Substitutions in a nanobody against a bacterial HEPN domain protein

The target is a bacterial HEPN domain-containing protein: MSPDDPPLPGSPADWLRYARSDLALARATPPPGVLTEVLCFHAQQAAEKALKAVLVHHGRAVPRTHNLTTLPERLPETLALPPGLNAAKALSVYAVIARYPADIEPVSAEECQEALRLAEIVVHWAERVCASS

The starting nanobody binder, numbered sequentially like the target, is: QVQLVESGGGSVQPGESLRLSCQASGRNPGLNRMAWYRQAPGKQRELVARITLLRVPKYGDSAWGRFTISRDNTRNTVYLQMTSLNVEDTAVYYCNGLRISDGDDPELYIYWGRGTQVTVSS

All structures and outcomes here come from computational prediction, and none is measured in an assay.

Does E107->Y give the binder better predicted affinity than the starting design, our first template? E107, in CDR3, only grazes target V96. No, predicted affinity is poorer. The variant has no reliable modelled pose, and so slight an original contact does not explain the loss.

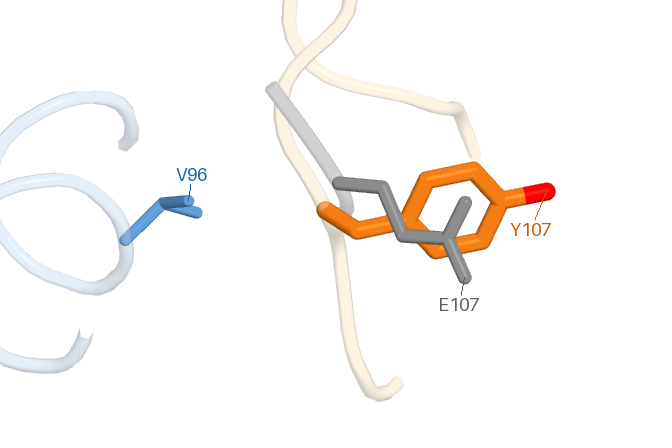
E107->Y near target V96, with the old side chain gray, the new one orange and target residues blue. Dashes in these pictures mark polar contacts in a single prediction; the description keeps to bonds found in a majority of the models.

Could G103->N + D105->K boost predicted binding? In CDR3, the G103 backbone hydrogen-bonds to target N67, and D105 forms a salt bridge with target R99. No, the pair is predicted to weaken binding, and the complex cannot be modelled with confidence. Lysine may be repelled by R99, or the loop may need glycine's flexibility.

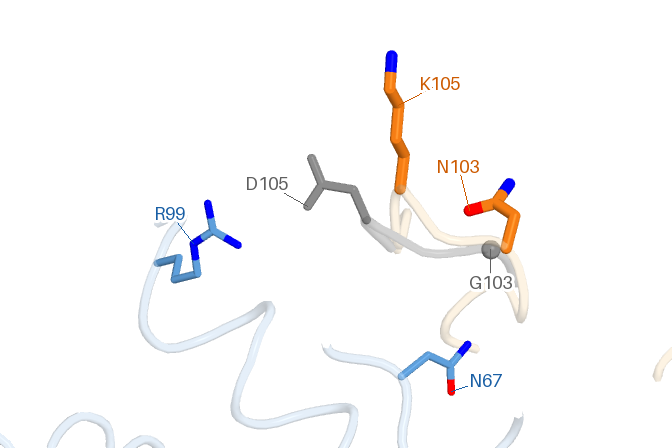
G103->N + D105->K with target N67 and R99.

Is D105->E + I110->Y a neutral change? D105 pairs with target R99, while I110, also in CDR3, rests against target I104. No, it is predicted to be detrimental. Again no dependable pose emerges. The charge is preserved, so extra length or bulk may be responsible, at either position.

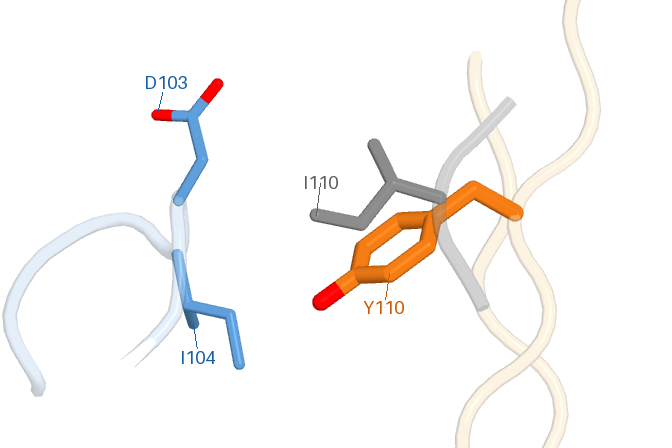
I110->Y with target D103 and I104.

Does V56->I improve predicted affinity? V56, in CDR2, lies against target E110, E111 and E114. Yes, predicted affinity is better, and this variant becomes the template. Isoleucine touches the same glutamates, and binder D104 gains a backbone hydrogen bond to target T65. The extra carbon may fit more snugly against the glutamates' nonpolar stems.

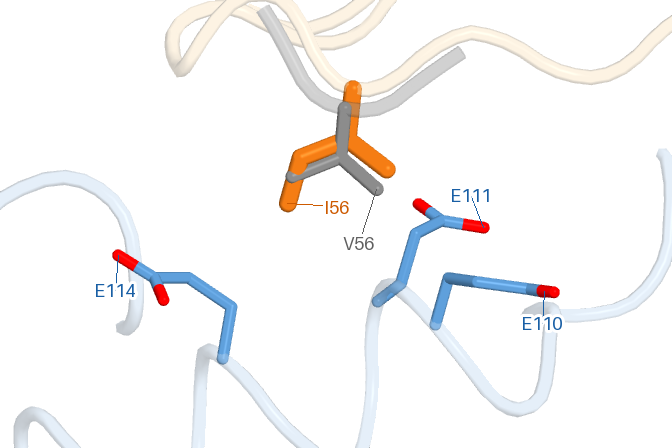
V56->I with target E110, E111 and E114.

Could N32->A + P106->L strengthen modelled binding? N32, in CDR1, touches target V93. P106, in CDR3, contacts target N67 and V96, and its backbone hydrogen-bonds to target R99. Yes, binding is expected to rise, and both substitutions are kept. A32 still meets V93, while L106 retains the proline's contacts and adds target H66 and S92. Leucine's reach plausibly outweighs losses such as the salt bridge from binder D105 to R99, though A32 may contribute too.

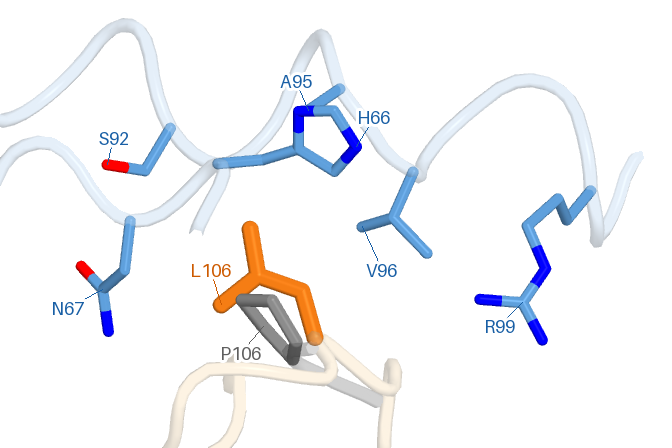
P106->L with target H66, N67, S92, A95, V96 and R99.

Is L106->A + L108->A neutral for predicted binding? L106 sits against target H66, N67, S92 and V96, and its CDR3 neighbour L108 against target V96, I97, Y100 and I104. No, it is predicted to be detrimental. A106 keeps only the backbone bond to target R99, and A108 hardly reaches V96 and I104. Shortening both leucines probably leaves this largely hydrophobic patch poorly covered.

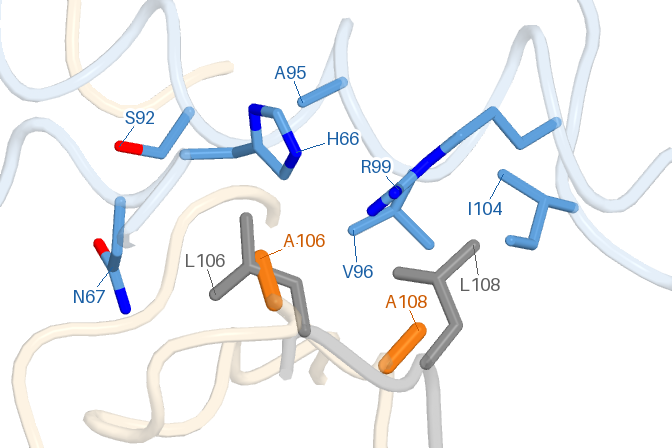
L106->A + L108->A with target H66, N67, S92, A95, V96, R99 and I104.

Does L53->Y + L54->S give better predicted affinity than the template has? Both CDR2 leucines touch target A90, and L54 also touches target A87. Yes, predicted affinity improves, and the pair joins the template. Y53 lies against target N86 and A87, and S54 hydrogen-bonds to target E114. Binder R33 also trades its bonds to target E105 and E111 for a salt bridge with target D103. A hydroxyl suits the acidic E114 and may explain the gain, but neither substitution is tested alone.

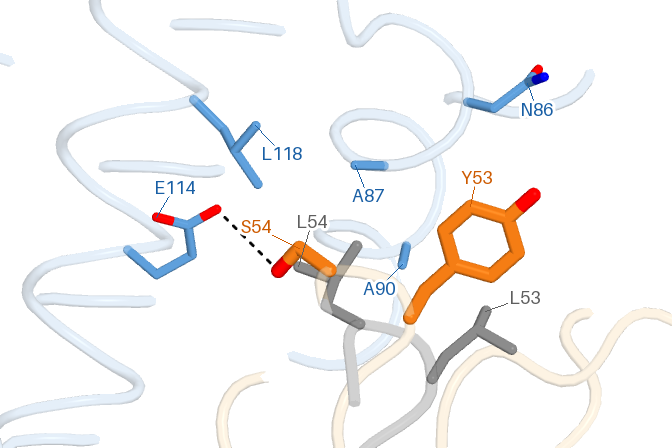
L53->Y + L54->S with target N86, A87, A90, E114 and L118.

Could S101->T + D104->P boost computed binding? In CDR3, the S101 backbone bonds to target N67, while D104 hydrogen-bonds to target T65 and T70 and forms a salt bridge with target R74. No, binding is predicted to fall. The backbone bonds to N67 and T65 survive, but proline engages neither T70 nor R74. Losing the acid is a plausible cause, although threonine may share the cost.

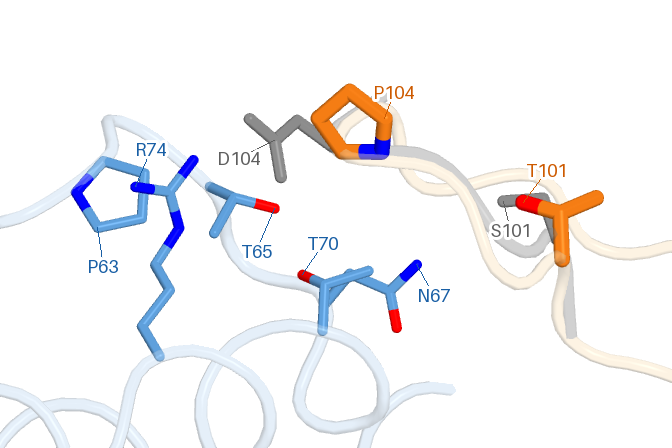
S101->T + D104->P with target P63, T65, N67, T70 and R74.

Is D102->S a neutral change? D102, in CDR3, only brushes target N67, T69 and T70. Yes, it is predicted to be neutral, and the template keeps its aspartate. Serine makes the same faint contacts, so this side chain seems to contribute little. The salt bridge from binder R33 to target D103 disappears without evident cost.

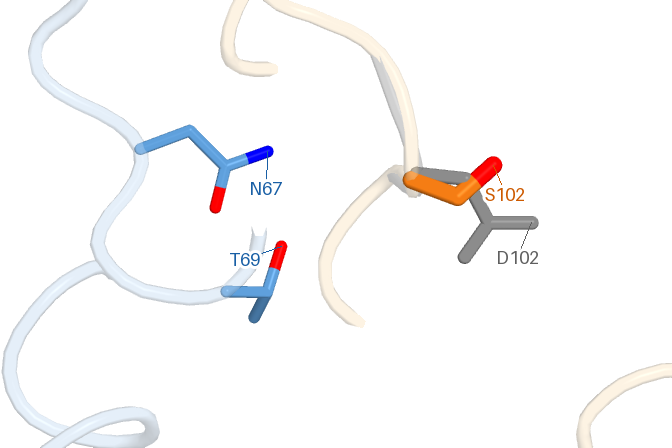
D102->S with target N67 and T69.

Does I56->K + G103->L raise predicted affinity? I56 rests on target E110, E111 and E114, and G103 makes its backbone bond to target N67. No, predicted affinity is far poorer. K56 loses E111 and forms no salt bridge despite its acidic surroundings, while L103 keeps the N67 bond. A branched hydrocarbon may fit position 56 better, or leucine may strain the loop. Both variants that replace G103 fare badly, but each carries another substitution.

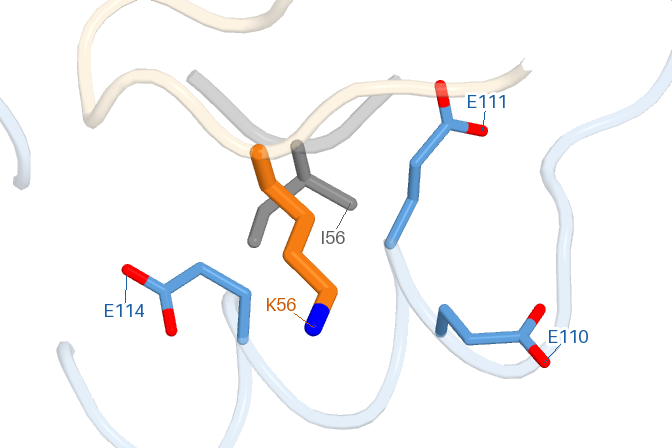
I56->K with target E110, E111 and E114.

Could R33->H + D104->E enhance predicted binding? R33, in CDR1, pairs with target D103, and D104 engages target T65, T70 and R74. Yes, it is expected to boost binding, and this becomes the template. H33 only skims target V93 and Y94. E104 keeps the T65 backbone bond and the R74 salt bridge but drops T70, and binder framework residue Y37 regains contact with target E105. Histidine may let the surfaces settle together better, but the contacts offer no clear explanation.

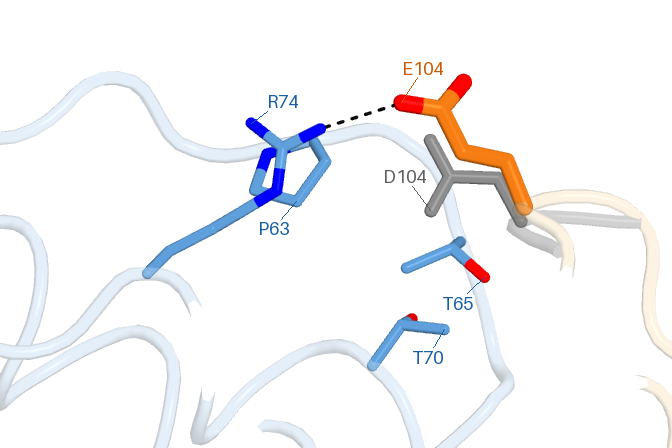
D104->E with target P63, T65, T70 and R74.

Is A32->M neutral for modelled binding? In the template, A32 sits against target A90. No, it is predicted to be detrimental. Methionine finds no stable contact, and binder I100 loses target T69 and A90. The longer side chain probably does not fit here and disturbs the neighbouring packing.

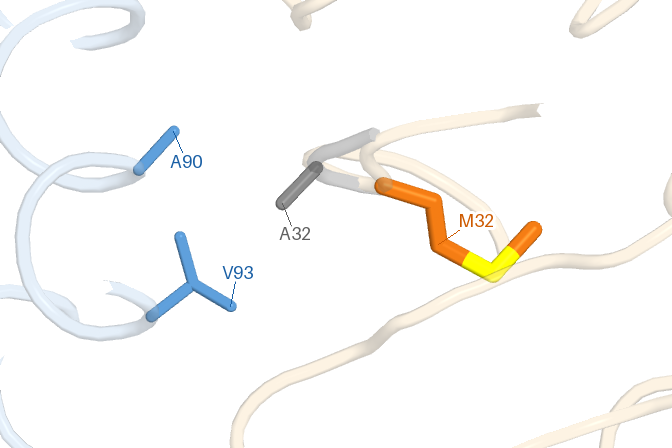
A32->M with target A90 and V93.

Does Y53->L + I56->V, which restores two starting residues, improve predicted affinity? Y53 contacts target N86 and A87, and I56 contacts target E110, E111 and E114. No, predicted affinity is about equal, and the template stands. L53 meets target A87 and A90, and V56 keeps all its partners. Isoleucine's earlier advantage may depend on its surroundings, or the two substitutions may offset each other.

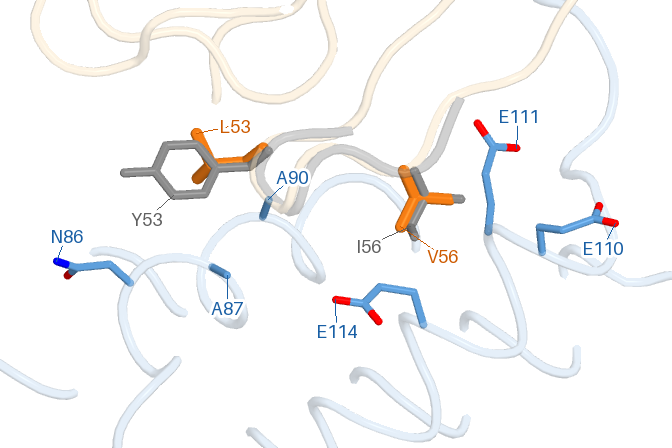
Y53->L + I56->V with target N86, A87, A90, E110, E111 and E114.

Could Y53->V + I100->R boost predicted binding? Y53 lies on target N86 and A87, while I100, in CDR3, nestles against target T69, A90, S92 and V93. No, it is predicted to reduce binding. V53 touches A87 and A90, as leucine does. R100 hydrogen-bonds to S92 and reaches target N67 but leaves T69 and A90, and binder E104 loses its bonds to target T65 and R74. The long, charged arginine is the likelier cause, apparently unseating the loop, though it is not isolated.

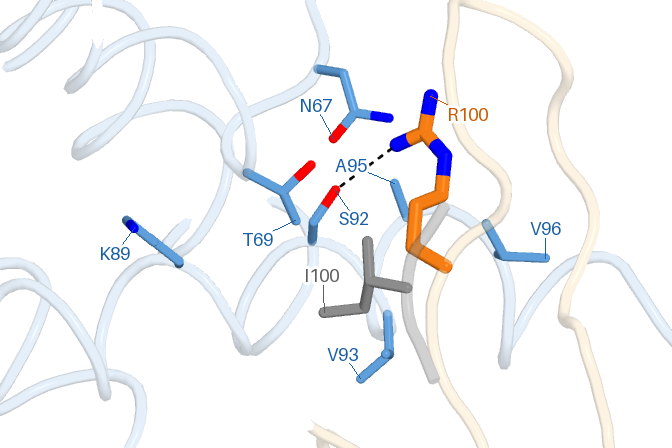
I100->R with target N67, T69, K89, S92, V93, A95 and V96.

Is Y53->L + E104->D a neutral change? Y53 touches target N86 and A87, and E104 bonds to target T65 and R74. Yes, it is neutral in the prediction, so the template is unchanged. L53 again moves to target A87 and A90, and D104 keeps both bonds. Either acid seems to serve, which hints that the earlier gains owe more to S54 and H33 than to Y53 and E104.

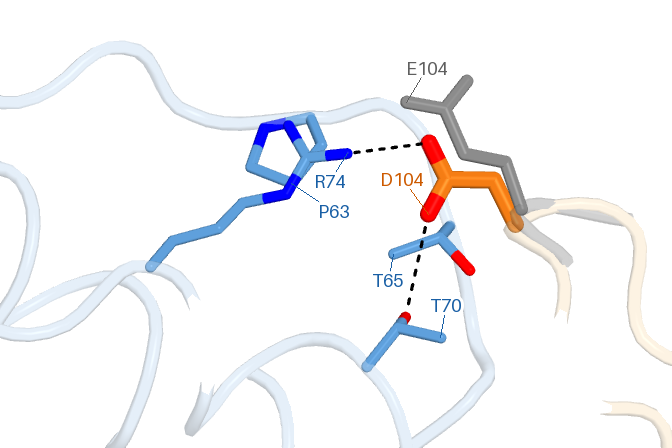
E104->D with target P63, T65, T70 and R74.

Does L106->R give better predicted affinity? L106 covers target H66, N67, S92 and V96. No, predicted affinity is poorer. Arginine hydrogen-bonds to the backbone of H66 and touches N67 and target A95, but gives up S92 and V96, while binder I100 loses target T69 and A90. One new polar bond apparently cannot replace leucine's nonpolar packing.

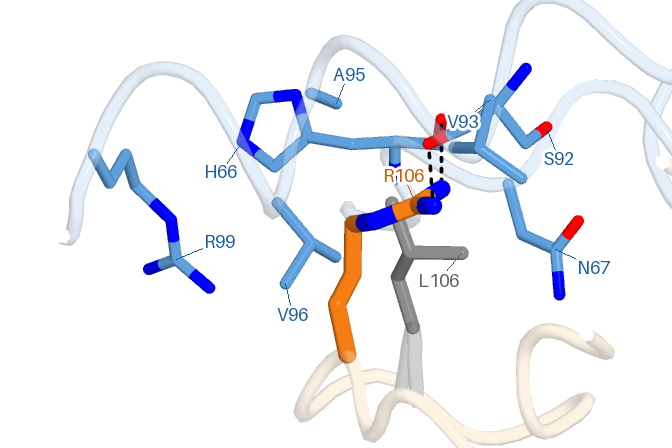
L106->R with target H66, N67, S92, V93, A95, V96 and R99.

Could T52->V strengthen computed binding? T52, in CDR2, leans on target E111. No, binding is expected to stay level, and threonine remains. The similarly shaped valine keeps that contact, suggesting that the hydroxyl matters little. Binder Y37 loses its hold on target E105 with no apparent penalty.

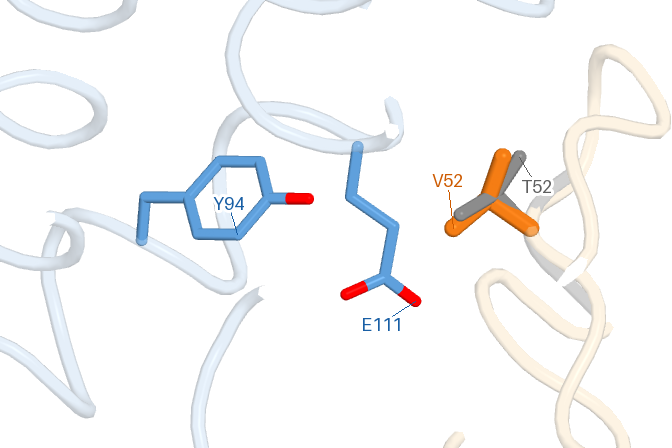
T52->V with target Y94 and E111.

Is Y53->D + S54->Q neutral for predicted binding? Y53 rests on target N86 and A87, and S54 hydrogen-bonds to target E114. No, it is predicted to be strongly detrimental. D53 scarcely touches target A90, Q54 meets A87 in place of E114, and binder I100 loses target T69 and A90. Putting a charge beside these alanines while giving up the serine's bond probably weakens this edge of the modelled interface.

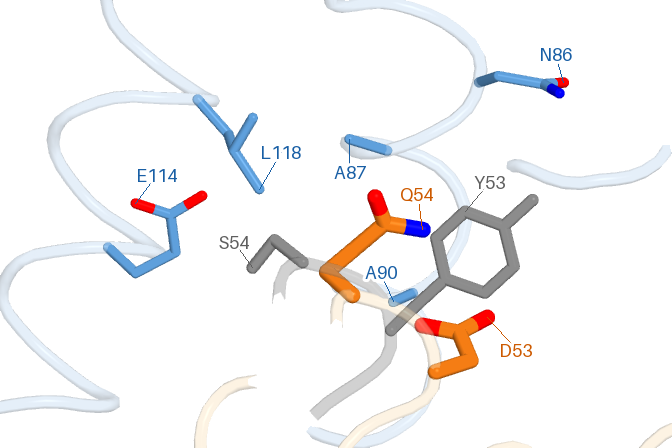
Y53->D + S54->Q with target N86, A87, A90, E114 and L118.

The best design overall is the template carrying N32->A + R33->H + L53->Y + L54->S + V56->I + D104->E + P106->L. It is predicted to bind far better than the start, with a confidently modelled interface, and its sequence is: QVQLVESGGGSVQPGESLRLSCQASGRNPGLAHMAWYRQAPGKQRELVARITYSRIPKYGDSAWGRFTISRDNTRNTVYLQMTSLNVEDTAVYYCNGLRISDGEDLELYIYWGRGTQVTVSS

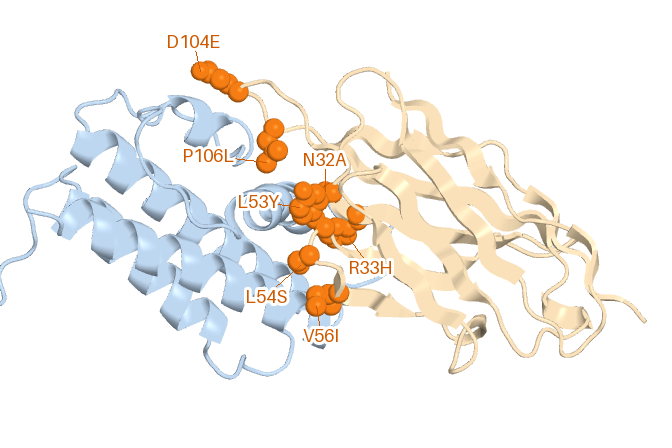
The final complex, with the target pale blue, the binder pale orange and side chains that differ from the start as orange spheres.

Against this target, the predictions favor nonpolar CDR3 side chains on the surface around target S92, V93 and V96, namely isoleucine at binder position 100 and leucines at 106 and 108. They also favor either acid at binder 104, facing target R74, in a loop whose backbone bonds to target T65, N67 and T69. In CDR2, the favored binder residues are tyrosine or leucine at 53 beside target A87, serine at 54 for target E114, and isoleucine or valine at 56. Binder R50 keeps a salt bridge with target E111, though it is never varied. In CDR1, the preferred design has a small residue at 32 and histidine at 33, while binder positions 52 and 102 tolerate modest changes.

The predictions disfavor methionine at binder 32, arginine at 106, tyrosine at 107 and shortening both CDR3 leucines. On the weaker evidence of paired substitutions, they also argue against a charge at 53, 56 or 100, glutamine at 54, losing the acid at 104, and replacing binder G103, D105 or I110.